# Side-chain replacements in a nanobody against ribosomal protein eS27

The target is small ribosomal subunit protein eS27 from Caenorhabditis elegans.

Target sequence: PLAVDLLHPEPQREIRCHKLKRLVQHPNSYFMDVKCSGCFKISTVFSHATTVVVCVGCNTVLCQPTRGKAKLTEGCSFRKKQ

Starting nanobody, numbered sequentially along the chain: DVQLVESGGGLVQPGGSLRLSCAASGRISIIYTMGWFRQAPGKEREFIGAIRLSTGKLYYALSEYGRFTISRDNSKNTLYLQMNSLRPEDTAVYYCAAMRPAVSPDDFPDDYWGQGTLVTVSS

Co-folded model of the target and the binder:
């Protein structure tokens, strides 16, 4: 029956696509040292961090995740690690 | 360059109060954050708190529970640390520090540090 085919979208495919995207590493990713704008402490942060990263000394937000590179809090300095 | 000079340290009894001062001189127009640290013998340096000079925003260590207050005198470029209800555990060398902003994305400027002032809390 033609009507049955129209009623079954494939949510299964969407789930599998999400797993494949999670397994692919971010191209051009790196680790960086980030100096906290408030307490002077330096933390190592992944360039594509997926969670909010806070300073261990004063709990100031260091960066927030985006779809690509994490966005550093205004005033923080950073330097790529070699 | 920037020079930081701490003063006001000394011997104080438990329960007492003390106000530390940090005078900044030299190229002070480049400083955007000033703060206080301390280091007890045999321990790592500990952050106390800081102030962003342009906004007055205060940052205190997570371990700070309101006995210490940071303030400043804009006219003299002086940072203060008011310490109340002092305890023997507060005995340490207290340091003033300053930070300038990075001028480019790969600029990682050195901090400026004072020589420290000793605070001893003892009967």

All structures and binding outcomes described here are computed predictions, and none comes from an experiment.

## 1. P109D

Replacement P109D, in the nanobody's CDR3, lowers predicted affinity. Neither the starting design nor the mutant can be placed reliably on the target, so contacts offer no explanation. The starting design remains the template, the best design so far and the basis of the next mutant.

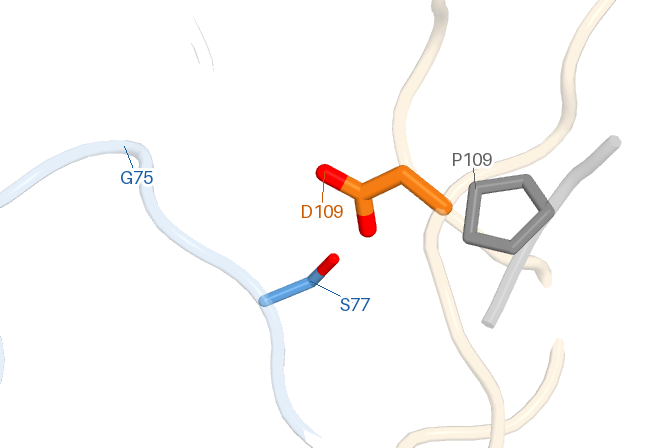
P109D near target G75 and S77, with the old side chain gray, the new one orange and target residues blue. Dashes in these pictures mark polar contacts in a single prediction; the text counts only contacts that most of the models share.

## 2. D107E+P109A

With D107E+P109A in CDR3, predicted affinity is slightly higher, and this mutant becomes the template. A defined binding mode emerges: binder E107 forms a main-chain hydrogen bond with the backbone of target F78, and the backbone of binder A109 bonds to target K35 and S77. Removing proline frees an amide and may let the loop adapt, but the replacements are not tested separately here.

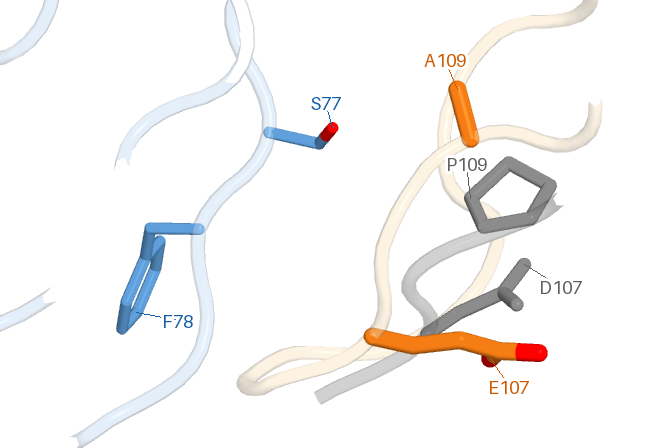
D107E+P109A beside target S77 and F78.

## 3. A50Q+A98W

Predicted affinity is lower for A50Q+A98W, which is discarded. In the template, A50 in CDR2 grazes target G38, and A98 in CDR3 grazes target F40. The mutant has no reliable placement, perhaps because one or both larger side chains lack room.

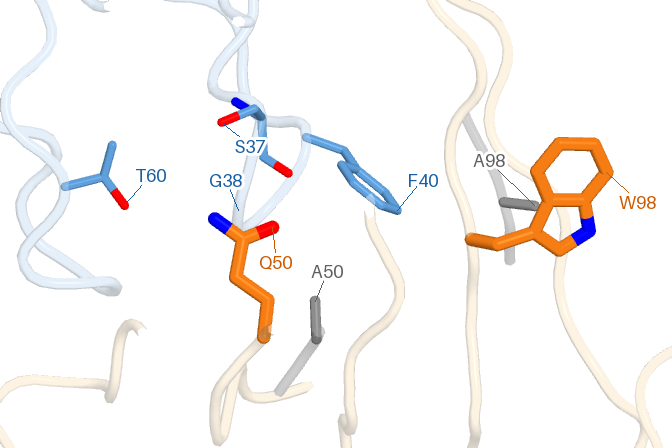
A50Q+A98W with target S37, G38, F40 and T60.

## 4. D106M

D106M in CDR3 leaves predicted affinity about the same, and the template stays. The aspartate only brushes target F78, R79 and K80, whereas methionine rests against F78 and K80. Binder P105 and F108 gain contact with target F78 and S77, respectively, but the backbone hydrogen bonds from binder E107 to F78 and binder A109 to S77 disappear. The gains and losses may cancel.

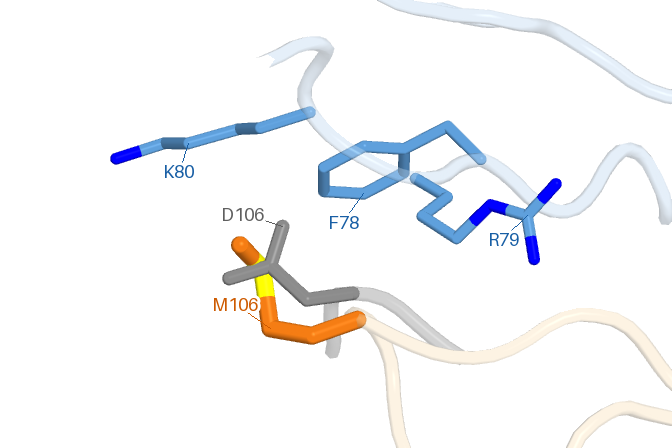
D106M beside target F78, R79 and K80.

## 5. D106G+F108L

The CDR3 mutant D106G+F108L has higher predicted affinity and becomes the template. Binder F108 lies against target D33, K35, I42, F78 and R79, while the smaller leucine keeps just F78 and R79. Binder position 106 stays peripheral. Leucine may fit more easily, or glycine may relax the loop; the credit cannot be divided.

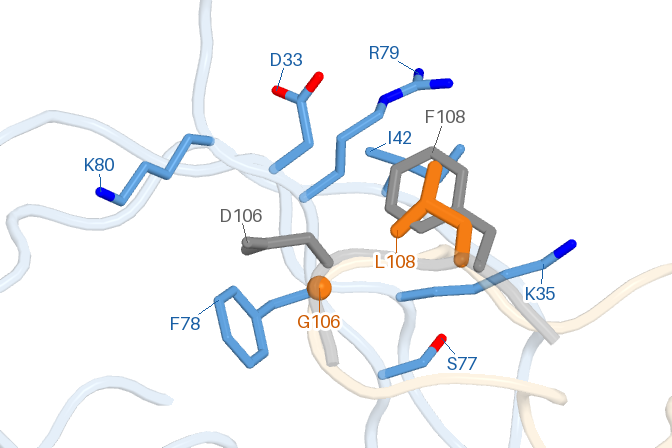
D106G+F108L among target residues including D33, K35, I42, F78 and R79.

## 6. D111W

Predicted affinity is far lower with D111W in CDR3, so the template keeps its aspartate. Binder D111 forms a salt bridge with target K35. Tryptophan cannot pair charges with the lysine, and the mutant loses its defined binding mode. The salt bridge is probably important, although added bulk may also contribute.

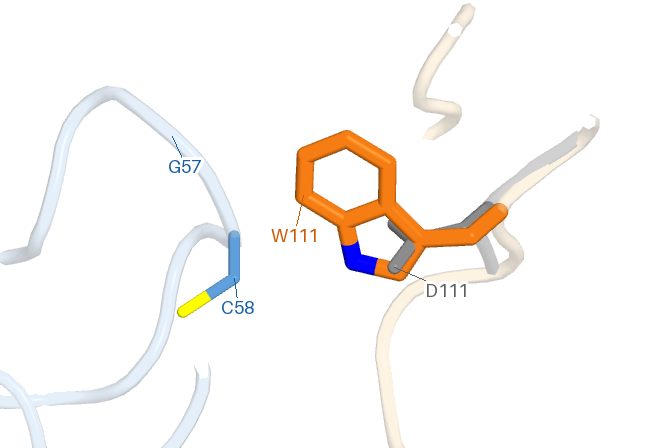
D111W near target G57 and C58, with the previous binder superimposed on the new pose.

## 7. Y32H

Y32H in CDR1 makes little difference to predicted affinity and is not kept. The tyrosine lies against target G75, whereas histidine finds no lasting partner. Binder framework residue L62 gains contact with target N59, which may offset the loss.

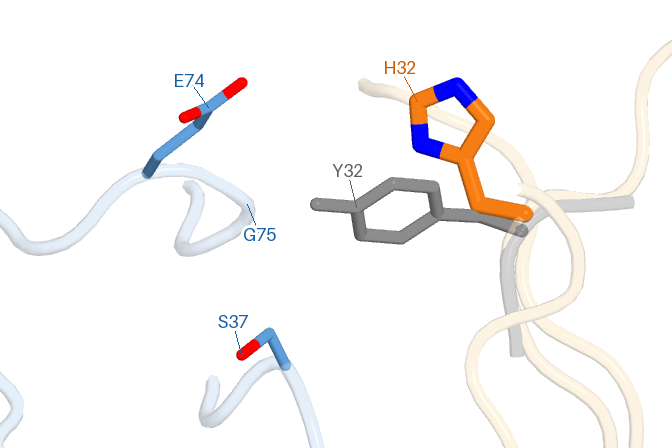
Y32H with target S37, E74 and G75.

## 8. Y32L

At the same position, Y32L gives higher predicted affinity and enters the template. Leucine preserves the contact with target G75, and binder D111 now also meets target F40. Glycine leaves its backbone exposed, and a compact nonpolar side chain may cover that surface more comfortably than an aromatic ring.

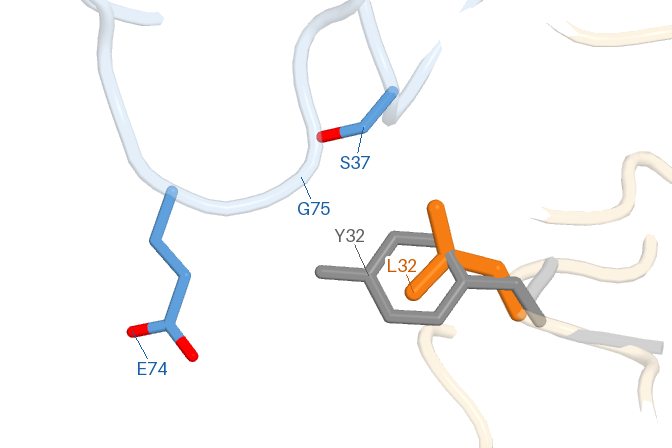
Y32L with target S37, E74 and G75.

## 9. E107D+L108F

E107D+L108F, which restores two starting CDR3 residues, lowers predicted affinity and is dropped. Binder D107 keeps the backbone bond to target F78 and adds a salt bridge to target R79. Binder F108 reaches target D33, K35 and I42 as well as F78 and R79. These richer contacts do not explain the decline.

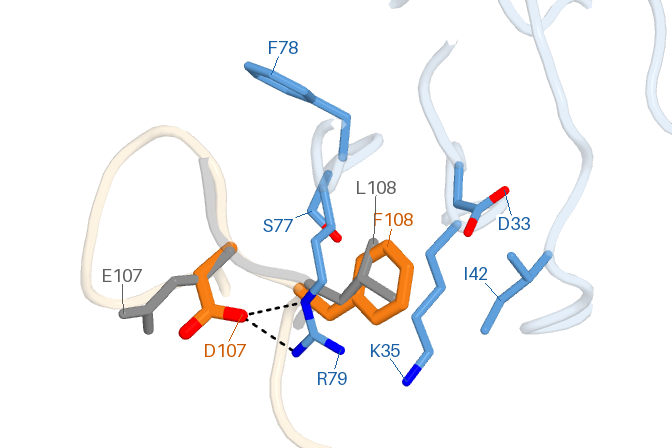
E107D+L108F with target D33, K35, I42, S77, F78 and R79.

## 10. A98D+M99Y

Predicted affinity is essentially unchanged by A98D+M99Y in CDR3, and the template stands. Binder position 98 still only skims target F40. Like methionine, Y99 covers target K35, S37 and F40, and it adds hydrogen bonds to target S77 and the G75 backbone. Binder R52 also bonds to the backbone of target E74, and binder L108 reaches target D33. The new bonds may merely repay the cost of removing polar groups from water.

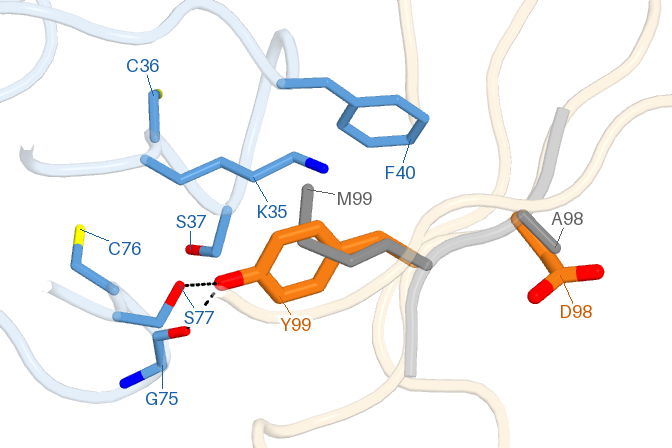
A98D+M99Y among target residues including K35, S37, F40, G75 and S77.

## 11. L32G

The CDR1 replacement L32G yields lower predicted affinity, so leucine stays. Glycine has no side chain to maintain the contact with target G75. Binder R52 gains packing, a salt bridge and a hydrogen bond with target E74, apparently without compensating. Since histidine also loses G75 at no clear cost relative to tyrosine, leucine's particular fit may matter more than the contact itself.

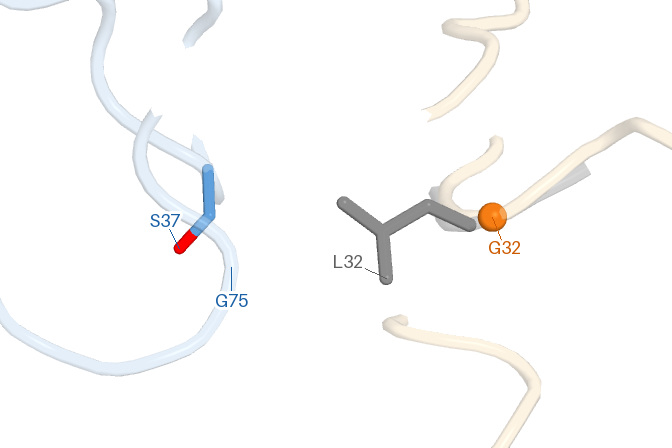
L32G near target S37 and G75.

## 12. G106D+A109W

For G106D+A109W in CDR3, predicted affinity is far lower, and neither replacement is kept. In the template, G106 lightly touches target F78 and R79, and the A109 backbone bonds to target K35 and S77. The mutant cannot be placed reliably. An earlier template holds a defined position with D106, so crowding by tryptophan is the likelier, though unisolated, cause.

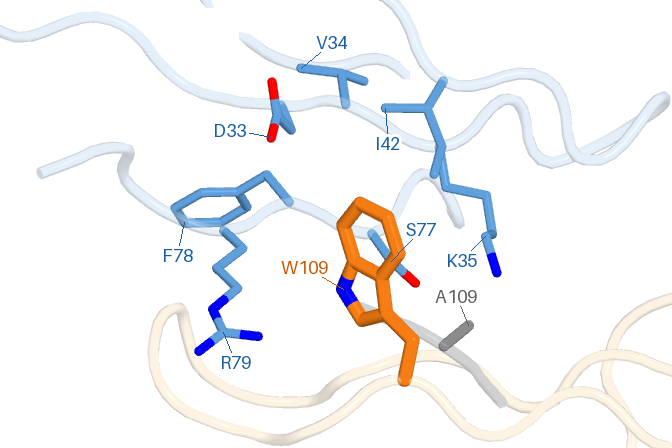
A109W among target residues including D33, K35, I42 and S77.

## 13. R52Q+E107Y

R52Q+E107Y roughly matches the template in predicted affinity and is not adopted. Binder R52, in CDR2, has only glancing contact with target S37, E74 and G75, and glutamine has none that persists. Binder Y107 retains the main-chain bond to target F78, which needs no particular side-chain group. Binder L108 gains target D33, while binder L32 loses target G75.

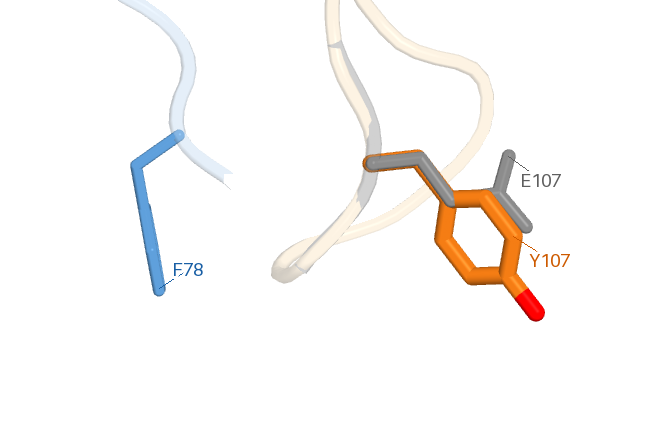
E107Y beside target F78.

## 14. Y59H

Y59H in CDR2 results in lower predicted affinity, and tyrosine is retained. It spans target G38 and T60, whereas the shorter histidine reaches only G38. Binder L32 loses target G75, binder F47 loses target G38, and the backbone bond between binder L62 and target G57 disappears, although binder L108 gains target D33. The larger ring may help seat the nanobody against these target loops.

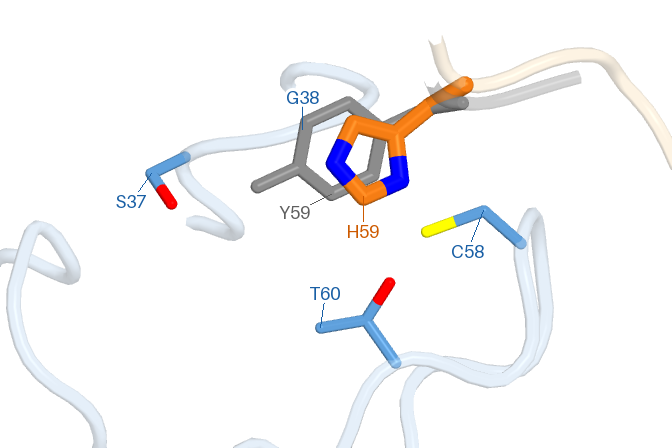
Y59H with target S37, G38, C58 and T60.

## 15. P101I

Predicted affinity is higher with P101I in CDR3, and the mutant becomes the template. Neither residue makes lasting contact with the target, so contacts do not account for the gain. An indirect effect on loop shape is possible.

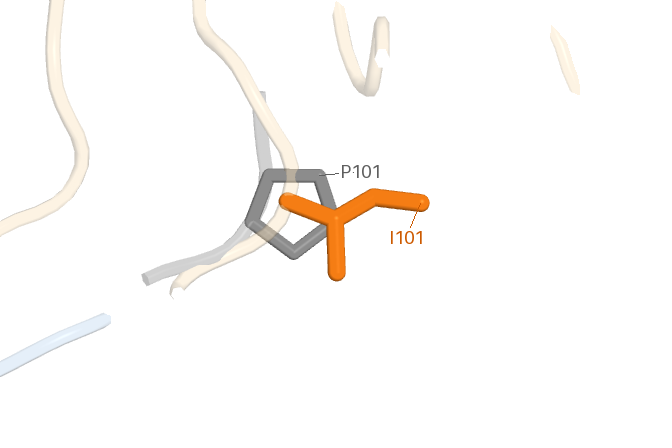
P101I, with no target residue near enough to be drawn.

## 16. E107D

On its own, E107D leaves predicted affinity about level, and the template keeps glutamate. The backbone bond to target F78 persists, binder R52 gains a hydrogen bond to target S37, and binder F47 loses target G38. Although the template now carries I101, this result points to L108F as the likely liability in mutant 9.

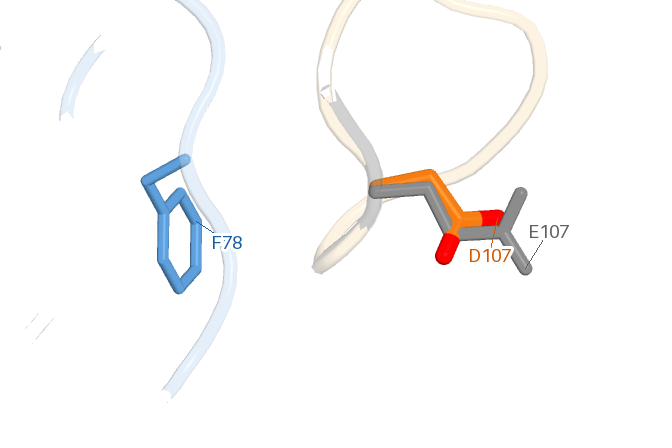
E107D beside target F78.

## 17. A97Q

A97Q, at the base of CDR3, lowers predicted affinity and is set aside. Both residues touch target F40; binder L32 gains target S37, and binder F47 loses target G38. A longer, polar side chain may suit the surroundings of the F40 ring less well than a methyl group.

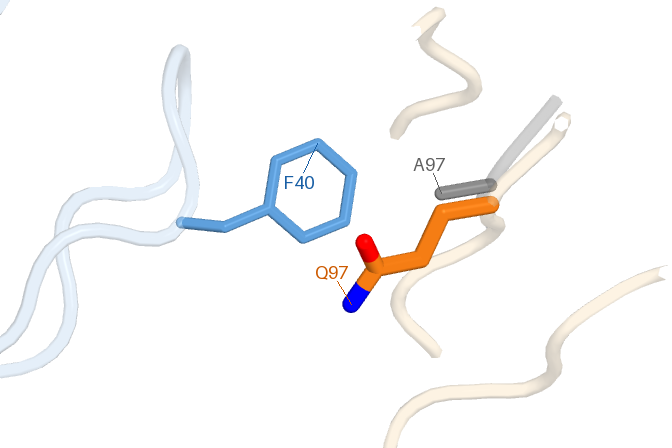
A97Q beside target F40.

## 18. T33L

The CDR1 mutant T33L has lower predicted affinity, leaving the template unchanged. Threonine hydrogen-bonds to the backbone of target S37 and leans on target F40. Leucine touches target S37, G38 and F40 but has no hydroxyl for that bond. Binder F47 also loses target G38, and binder M99 loses target S37, suggesting that the extra bulk disturbs neighbouring contacts.

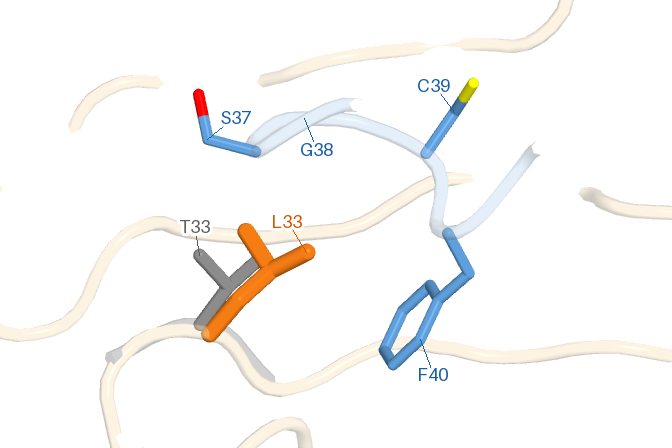
T33L with target S37, G38, C39 and F40.

## The final design and what the predictions favor

Mutant 15 is the best overall, carrying Y32L+P101I+D106G+D107E+F108L+P109A. Its predicted affinity is far higher than that of the starting design, and its interface is modelled with moderate confidence.

Final sequence: DVQLVESGGGLVQPGGSLRLSCAASGRISIILTMGWFRQAPGKEREFIGAIRLSTGKLYYALSEYGRFTISRDNSKNTLYLQMNSLRPEDTAVYYCAAMRIAVSPGELADDYWGQGTLVTVSS

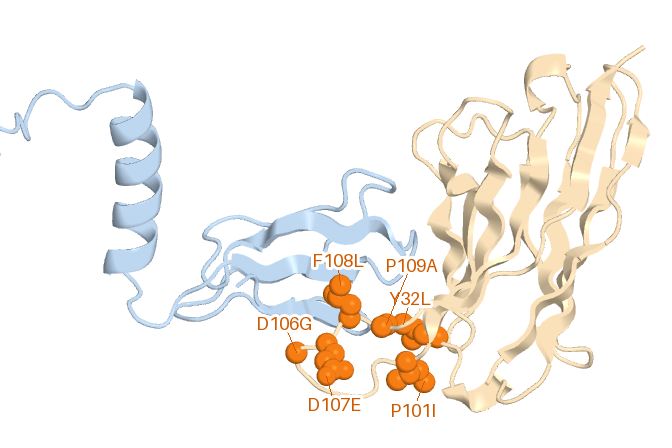
The final complex, with the target pale blue, the binder pale orange and side chains that differ from the start as orange spheres.

The modelled interface centres on target F40, surrounded by binder T33, F37, A97, M99 and D111. Here the predictions favor a small hydrogen-bonding residue at 33, a small nonpolar one at 97, and an acid at 111 to pair with target K35. Against the target's loops, they favor leucine at binder 32 over target G75, and tyrosine at binder 59 across target G38 and T60. Binder F47 and L62 extend this surface, and binder R52 pairs with target E74.

Along the target strand from S77 to R79, the predictions favor backbone hydrogen bonds from binder 107, which tolerates different side chains, and from an alanine at 109. Leucine appears preferable to phenylalanine at binder 108, accompanied by glycine at 106, and isoleucine is preferred to proline at 101. They disfavor tryptophan at binder 111, aspartate and probably tryptophan at 109, glycine at 32, leucine at 33, histidine at 59, glutamine at 97, and the joint enlargement A50Q+A98W. Added contacts alone are a poor guide to higher predicted affinity.